How does a binder grip a helical surface where greasy side chains lie among charged ones? It has to cover the hydrocarbon without stranding a charge away from water or a partner. That is the problem posed by our target, the RNA polymerase sigma-70 region 4 domain-containing protein from Leptotrichia.

The target sequence: MTKTEVNETKNIKQETIIDSVRRGRTIGSSLKSLKTNYRNMQEEIFEKAKNGEVTAEDVANTLNALKNVETAEREMQSFMETTKNYDDGKLSEEDRNKIYHYYKTGDFTQVELSNIYNTNQPMISRIITEKEKELKNR

The starting binder, a nanobody: DVQLQASGGGSVQAGGSLRLSCVASQNLSGLFLAGWYRQVPGSQRERVALILNDRTDYAGSVEGRFTISRDNAKNSIYLQMNNLKPEDSAVYYCRALYGSYYWGQGTQVTVSS

Here is the predicted structure of the unmutated complex.
Amino acid sequence: MTKTEVNETKNIKQETIIDSVRRGRTIGSSLKSLKTNYRNMQEEIFEKAKNGEVTAEDVANTLNALKNVETAEREMQSFMETTKNYDDGKLSEEDRNKIYHYYKTGDFTQVELSNIYNTNQPMISRIITEKEKELKNR
Amino acid sequence: DVQLQASGGGSVQAGGSLRLSCVASQNLSGLFLAGWYRQVPGSQRERVALILNDRTDYAGSVEGRFTISRDNAKNSIYLQMNNLKPEDSAVYYCRALYGSYYWGQGTQVTVSS
């Protein structure tokens, strides 16, 4: 490959990774919102249960909120399957910077990032810690 | 429908302990609210304990003596009853809110002086 062909191949891979992170961010933000709604409904039904006032509608609404979470979890699982063939643990410095950047947005958990980058949560945690130290030393 | 089977009742002397079990006929993954209730003949059922995830609530008369817990792997909800008193004698029922309202069959607890 010429230098130009190698650079074009790297750019195509970079855009694919960025698109994957954007999709994962959208799915992750949606899942976070649905989990919050489900948690709130669980607390409400718990308070009603303490007072002896839980209706069939309360149960149905809370279970529907759970179903929405489960649907979003399946969407995340399907997304993870499309990333299953990532290079298995050779994260470039560019990948490490992207991981840090997307973690700092607050829209991704370390587990979600580990699945996107085909690695594990301890590796993501290490990358974040190392990047924090690097920025402090500059 | 989920069916609930309560067991573990029996006769015990005051100060003793019993552990009640409530086993579901289906996987309790996603079960989010469960509880124990008791009833003395001629009275209404009273709430004894509730559990939602790791959050619990107890009737004042049993707080500190009873502990509700859940084991999702065994599809089970438990009530550990310590330092039992004669006034704890009742039929104990479990209830789970999972798709619909269920009462388990009751189990008798008798505490003698």
């Amino acid at each position: 490959m010429t230098k130009t062909e190698v650079n074009e191949t790297k750019n195509i891979k970079q855009e694919t990774i960025i698109d994957s992170v954007r999709r994962g961010r959208t799915i992750g933000s949606s899942l976070k919102s649905l989990k919050t709604n489900y948690r709130n409904m669980q607390e409400e039904i718990f308070e009603k249960a303490k007072n002896g006032e839980v209706t069939a509608e309360d149960v149905a609404n809370t279970l529907n909120a759970l179903k929405n979470v489960e649907t979003a979890e399946r969407e995340m699982q399907s997304f993870m399957e499309t990333t299953k063939n990532y290079d298995d643990g050779k994260l470039s410095e560019e990948d490490r910077n992207k991981i840090y950047h997307y973690y700092k947005t607050g829209d991704f958990t370390q587990v979600e990032l580990s699945n996107i980058y085909n690695t594990n949560q301890p590796m993501i945690s290490r990358i974040i810690t190392e990047k924090e130290k690097e920025l402090k030393n500059r | 429908d989920v069916q609930l089977q309560a067991s573990g009742g029996g006769s015990v002397q005051a100060g003793g302990s019993l552990r009640l079990s409530c086993v579901a006929s289906q996987n309790l993954s996603g079960l989010f609210l469960a509880g124990w209730y008791r009833q003395v003949p001629g009275s209404q059922r009273e709430r004894v304990a509730l559990i939602l995830n790791d959050r619990t609530d107890y009737a004042g008369s049993v707080e500190g003596r009873f502990t509700i817990s859940r084991d999702n792997a065994k599809n089970s909800i438990y009530l550990q009853m310590n330092n039992l008193k004669p006034e704890d004698s009742a039929v104990y029922y479990c209830r789970a809110l999972y798709g619909s309202y269920y009462w388990g069959q009751g189990t008798q607890v008798t505490v003698s002086s």

Residues are numbered sequentially along each chain, with no antibody scheme. Every structure and binding outcome here is computed, and none is measured. Each round is compared with the parent, the best design so far.

## Round 1: position 98

How does predicted binding shift, if at all, with p.Tyr98Phe? It shifts upward, and this variant becomes the parent. The binder's CDR3 tyrosine only grazes target Leu63, and phenylalanine holds no lasting contact, but neighbouring Leu97 now meets target Val59. Removing the hydroxyl may help the loop settle.

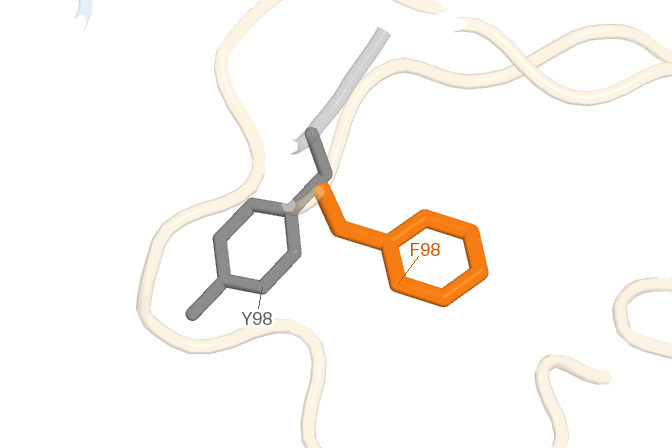
The p.Tyr98Phe replacement, with the old side chain gray and the new orange; target residues, blue in close-ups, are too distant to appear here. Here and below, any dashes link polar atoms that lie close in one sampled model; the text counts only contacts that most of the models share.

## Round 2: CDR2 and CDR3

Does a variant with p.Leu52Phe, p.Asp57Tyr, p.Gly99Ala and p.Ser100Arg outperform the parent? No, it is predicted to underperform badly. In the parent, binder Leu52 rests against target Gln42 and Phe46, while binder Asp57 pairs with target Lys50. The variant cannot be placed reliably, so contacts cannot identify a culprit.

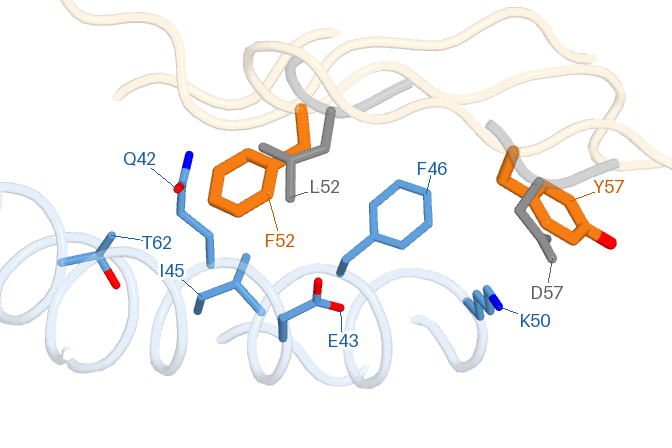
Replacements p.Leu52Phe and p.Asp57Tyr, with target Gln42, Phe46 and Lys50.

## Round 3: position 32

Any binding penalty from p.Phe32Leu? Yes, a predicted penalty. The binder's CDR1 ring lies against target Thr62, Leu63 and Leu66. Leucine no longer reaches Leu66, and binder Leu33 loses target Ala49. In this parent, the smaller side chain seems to cover the patch less well.

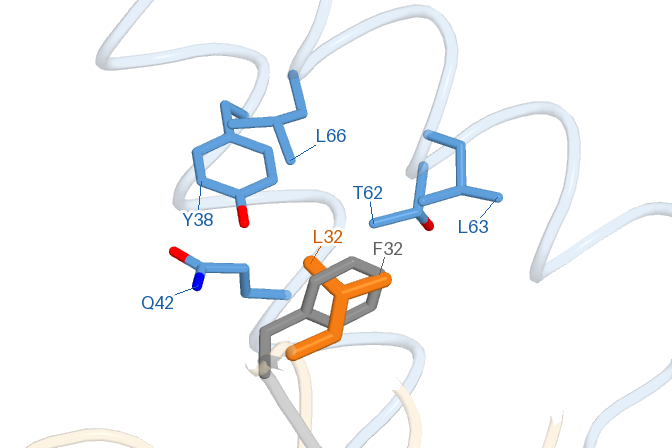
Replacement p.Phe32Leu, with target Thr62, Leu63 and Leu66.

## Round 4: all three loops

Would p.Ser29Arg, p.Leu33Val, p.Leu52Gly and p.Gly99Asp make the binder better? Probably, yes: the predicted gain is large, and all four are carried forward.

Where serine had no steady partner, binder Arg29 forms a salt bridge with target Glu73. Val33 keeps leucine's contacts with target Ile45, Phe46 and Ala49. Gly52 gives up most of leucine's contact, while binder Asn53 takes over target Gln42 and Phe32 gains target Ile45. Asp99 only skims the surface, and binder Asp54 comes near the like-charged target Glu43. The new bridge and closer CDR1 fit could explain the gain, but no replacement is isolated.

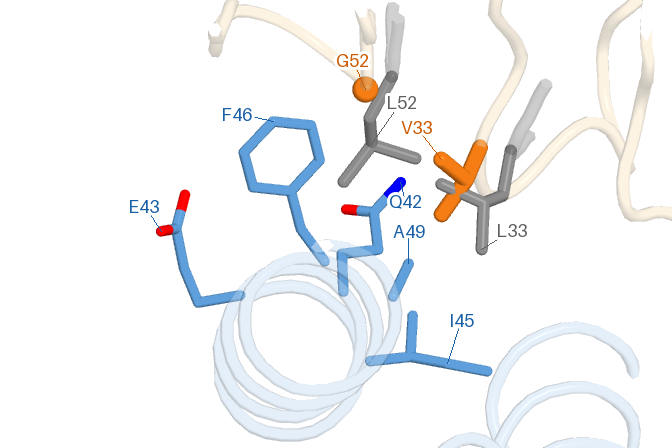
Replacements p.Leu33Val and p.Leu52Gly, with target Gln42, Ile45, Phe46 and Ala49.

## Round 5: charged side chains

Which binds more strongly, the parent or a variant with p.Arg29Lys, p.Phe32Asp, p.Asn53Glu and p.Ser100Arg? The parent, by a wide predicted margin. Binder Lys29 loses the bridge to target Glu73. Asp32 hydrogen-bonds to target Tyr38 but abandons Thr62 and Leu63, and binder Glu53 hydrogen-bonds to target Gln42. These bonds apparently cannot repay the lost bridge and hydrophobic cover.

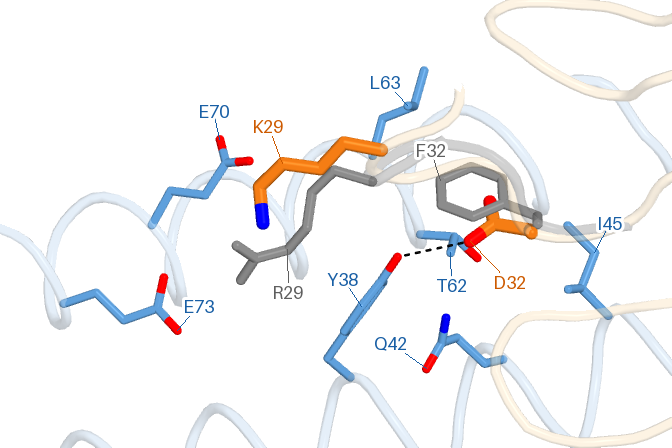
Replacements p.Phe32Asp and p.Arg29Lys, with target Tyr38, Thr62, Leu63 and Glu73.

## Round 6: leucines and a glutamate

Which way does modelled binding move with p.Arg29Leu, p.Ile51Glu, p.Phe98Leu and p.Tyr101Leu? Sharply downward. Leucine at binder position 29 cannot pair with target Glu73, and binder Phe32 and Val33 both leave target Ile45. Positions 51 and 98 stay marginal. Leu101's contact with target Ala56 and new hydrogen bonds to the target backbone seem poor compensation.

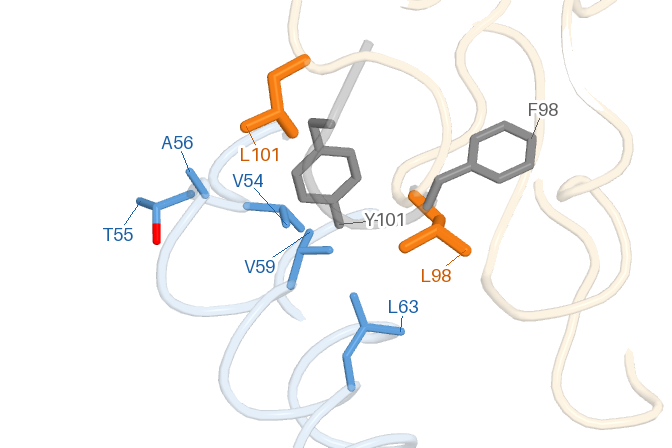
Replacements p.Tyr101Leu and p.Phe98Leu, with the old binder laid onto the new pose, near target Val54, Ala56, Val59 and Leu63.

## Round 7: position 100

Is it fair to say that p.Ser100Arg beats the parent? No, predicted performance is on par, and the parent stays. The binder's serine hardly reaches target Val59, and arginine finds no steady partner. So this replacement alone probably does not explain round 5.

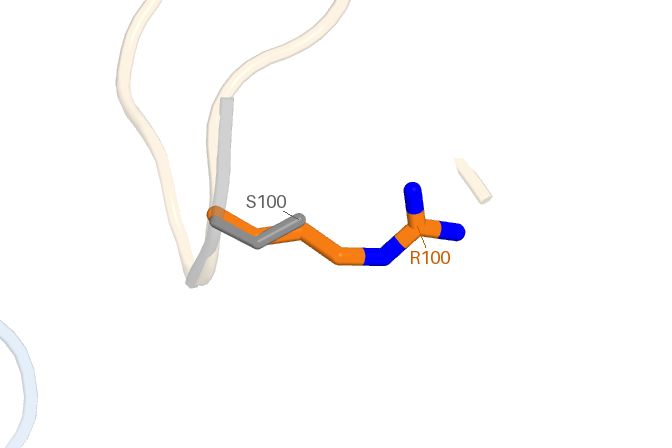
Replacement p.Ser100Arg, with no target residue near enough to draw.

## Round 8: shorter side chains

Is there a cost to p.Arg29Lys, p.Arg55Lys, p.Asp57Gly and p.Leu97Val together? Yes, a heavy predicted cost. Binder Arg29 loses its bridge to target Glu73, Arg55 its bridges to target Glu43 and Glu47, and Asp57 its bridge to target Lys50. Val97 also falls short of target Ile45. Lysine keeps the charge, but may lack the reach and broad hydrogen-bonding tip that let arginine engage these glutamates.

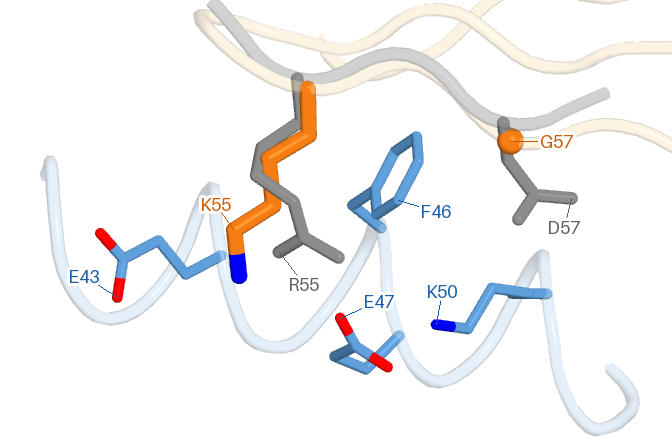
Replacements p.Arg55Lys and p.Asp57Gly, with target Glu43, Phe46, Glu47 and Lys50.

## Round 9: position 32 again

Would p.Phe32Leu improve the present parent? Probably not; predicted binding looks unchanged, so Phe32 stays. Leucine gives up target Tyr38 but keeps Ile45, Thr62 and Leu63 and adds Val59, while binder Leu97 loses target Ile45. Compare round 3: the price of a replacement appears to depend on its surroundings.

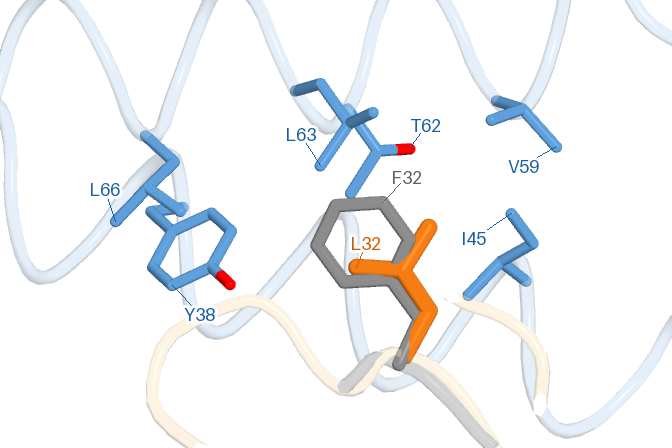
Replacement p.Phe32Leu, with target Tyr38, Ile45, Val59, Thr62 and Leu63.

## Round 10: positions 29, 52, 53 and 98

How does a variant with p.Arg29Ser, p.Gly52Leu, p.Asn53Ser and p.Phe98Tyr rank against the parent? The parent is predicted to bind far more strongly. Binder Leu52 regains target Gln42 and Phe46, but Ser53 lets go of Gln42, the bridge to target Glu73 disappears, and binder Phe32 and Val33 leave target Ile45. Three replacements restore starting residues, so the result fits the earlier gains without apportioning them.

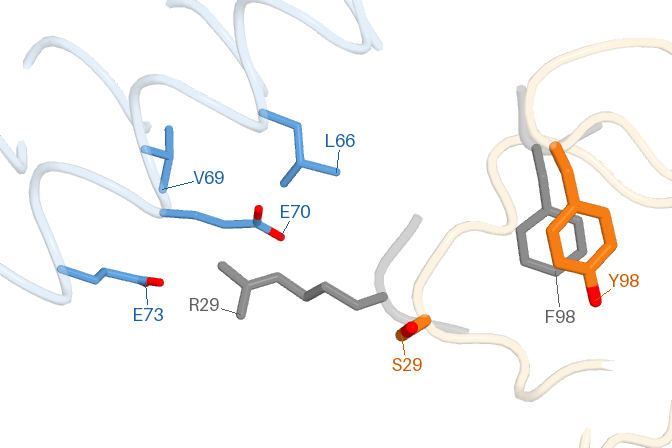
Replacements p.Arg29Ser and p.Phe98Tyr, with target Leu66, Glu70 and Glu73.

## Round 11: position 57

Can you say how predicted binding shifts with p.Asp57Leu? It hardly moves, and the parent stays. The binder's leucine still lies along target Lys50, but the salt bridge and the contact with target Phe46 are gone. Either that bridge is worth little, or new contacts from binder Arg29 to target Leu66 and Leu97 to target Val54 offset it.

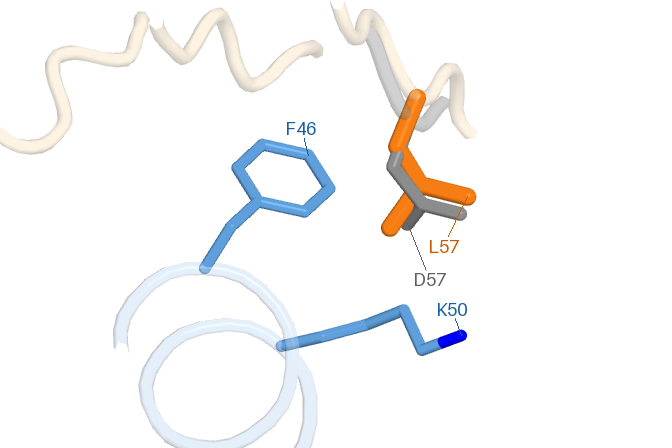
Replacement p.Asp57Leu, with target Phe46 and Lys50.

## Round 12: CDR1 and CDR2

Do p.Phe32Tyr, p.Val33Met, p.Leu50Asn and p.Asp54Ile together surpass the parent? No, they fall far behind in the prediction, and no trustworthy pose emerges. In the parent, binder Phe32, Val33 and Leu50 cover the hydrophobic stretch around target Ile45, Phe46 and Ala49. Added polarity or bulk may disrupt that cover, though there are no new contacts to check.

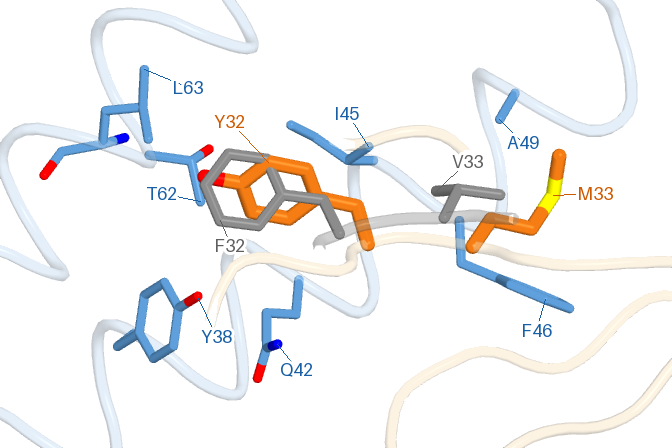
Replacements p.Phe32Tyr and p.Val33Met, with target Tyr38, Ile45, Phe46 and Ala49.

## Round 13: position 51

Does p.Ile51Ala carry a binding penalty? None is predicted, and no bonus either, so the parent stays. Both side chains merely brush target Phe46. Despite small rearrangements elsewhere, this binder position seems to contribute little directly.

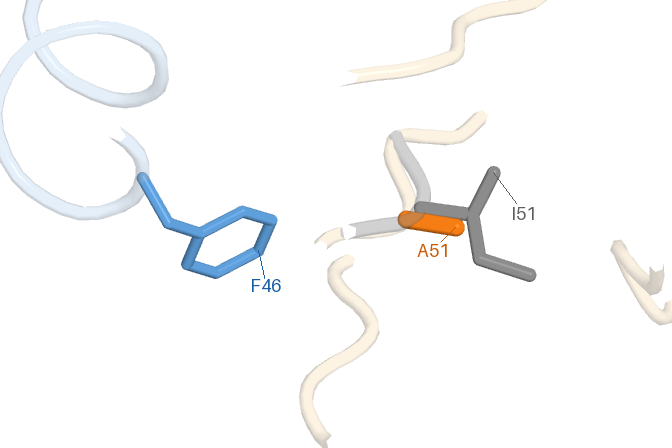
Replacement p.Ile51Ala, with target Phe46.

## Round 14: positions 30, 53, 56 and 101

Would p.Gly30Ala, p.Asn53Val, p.Thr56Val and p.Tyr101Glu give a better binder? Probably not; predicted binding looks much worse. Binder Val53 keeps target Gln42, positions 30 and 56 remain peripheral, and Glu101 loses tyrosine's faint contacts. The unchanged binder Arg29 loses target Glu73, so the damage may be indirect.

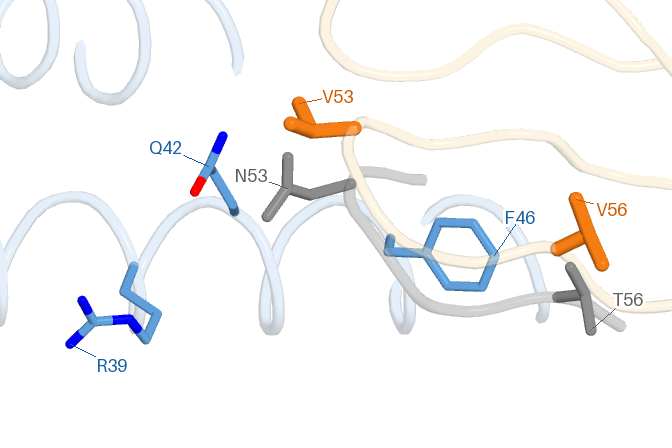
Replacements p.Asn53Val and p.Thr56Val, with target Arg39, Gln42 and Phe46.

## Round 15: positions 32, 33, 51 and 99

Set p.Phe32Ala, p.Val33Glu, p.Ile51Tyr and p.Asp99Met against the parent: which binds more strongly? The parent, by far, in the prediction. The variant has no dependable pose, so we can only infer why. Alanine removes the binder's ring from target Tyr38, Ile45, Thr62 and Leu63, and glutamate would put a charge against target Ile45 and Phe46.

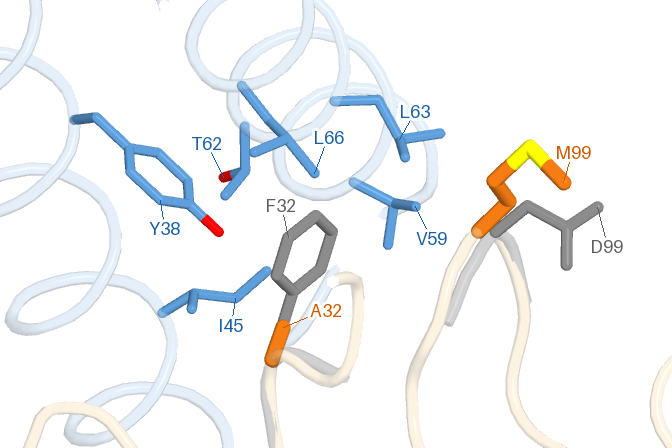
Replacements p.Phe32Ala and p.Asp99Met, with the variant laid onto the earlier design's pose, near target Tyr38, Ile45, Val59 and Leu63.

## Round 16: position 97

What happens to modelled binding with p.Leu97Tyr? It drops steeply. The binder's leucine sits against target Ile45 and Val59, whereas tyrosine leaves both for Val54. Binder Arg29 also switches from target Glu73 to Glu70. The larger, more polar ring may fit poorly and displace the binder.

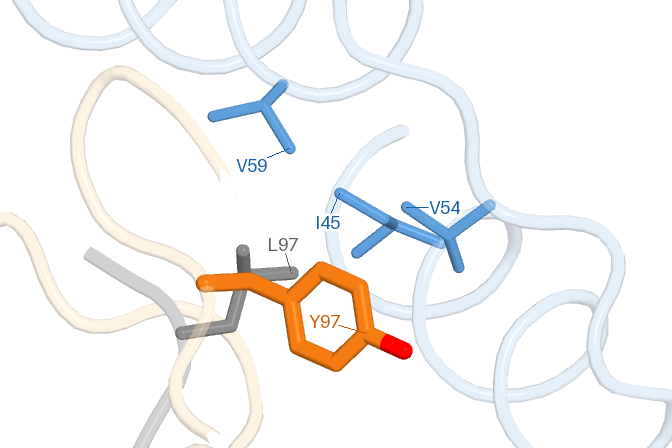
Replacement p.Leu97Tyr, with target Ile45, Val54 and Val59.

## What the target wants

The best design comes from round 4 and carries p.Ser29Arg, p.Leu33Val, p.Leu52Gly, p.Tyr98Phe and p.Gly99Asp. It is predicted to bind far better than the start, with a moderately confident interface.

Its sequence: DVQLQASGGGSVQAGGSLRLSCVASQNLRGLFVAGWYRQVPGSQRERVALIGNDRTDYAGSVEGRFTISRDNAKNSIYLQMNNLKPEDSAVYYCRALFDSYYWGQGTQVTVSS

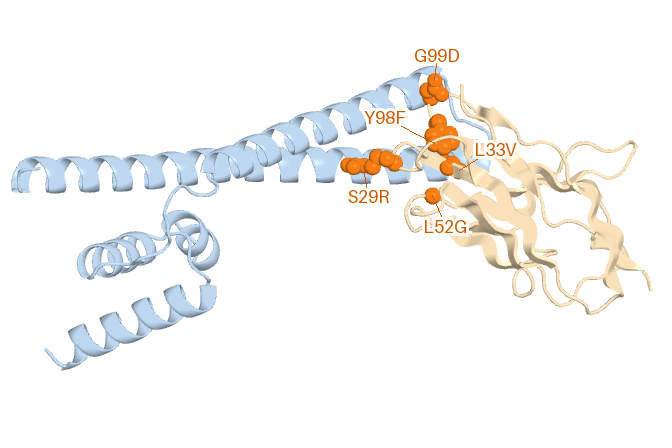
The final complex, with the target pale blue, the binder pale orange and side chains that differ from the start as orange spheres.

The predictions favor a hydrophobic centre on the binder: phenylalanine at 32 (leucine suffices in the later parent), valine at 33, and leucines at 50 and 97. Together these cover target Ile45, Phe46, Ala49, Val59 and Leu63.

Around that centre they favor binder Arg29 facing target Glu73 and Arg55 facing target Glu43 and Glu47, while framework Arg47 holds the backbone of target Lys50. Glycine at binder position 52 and phenylalanine at 98 belong to the favored design despite little direct contact. Positions 51, 57 and 100 each tolerate the single replacement tested.

They disfavor tyrosine at binder position 97. On the weaker evidence of grouped replacements, they also argue against lysine in place of Arg29 or Arg55, bulk at 52, and polar or charged side chains in the hydrophobic centre.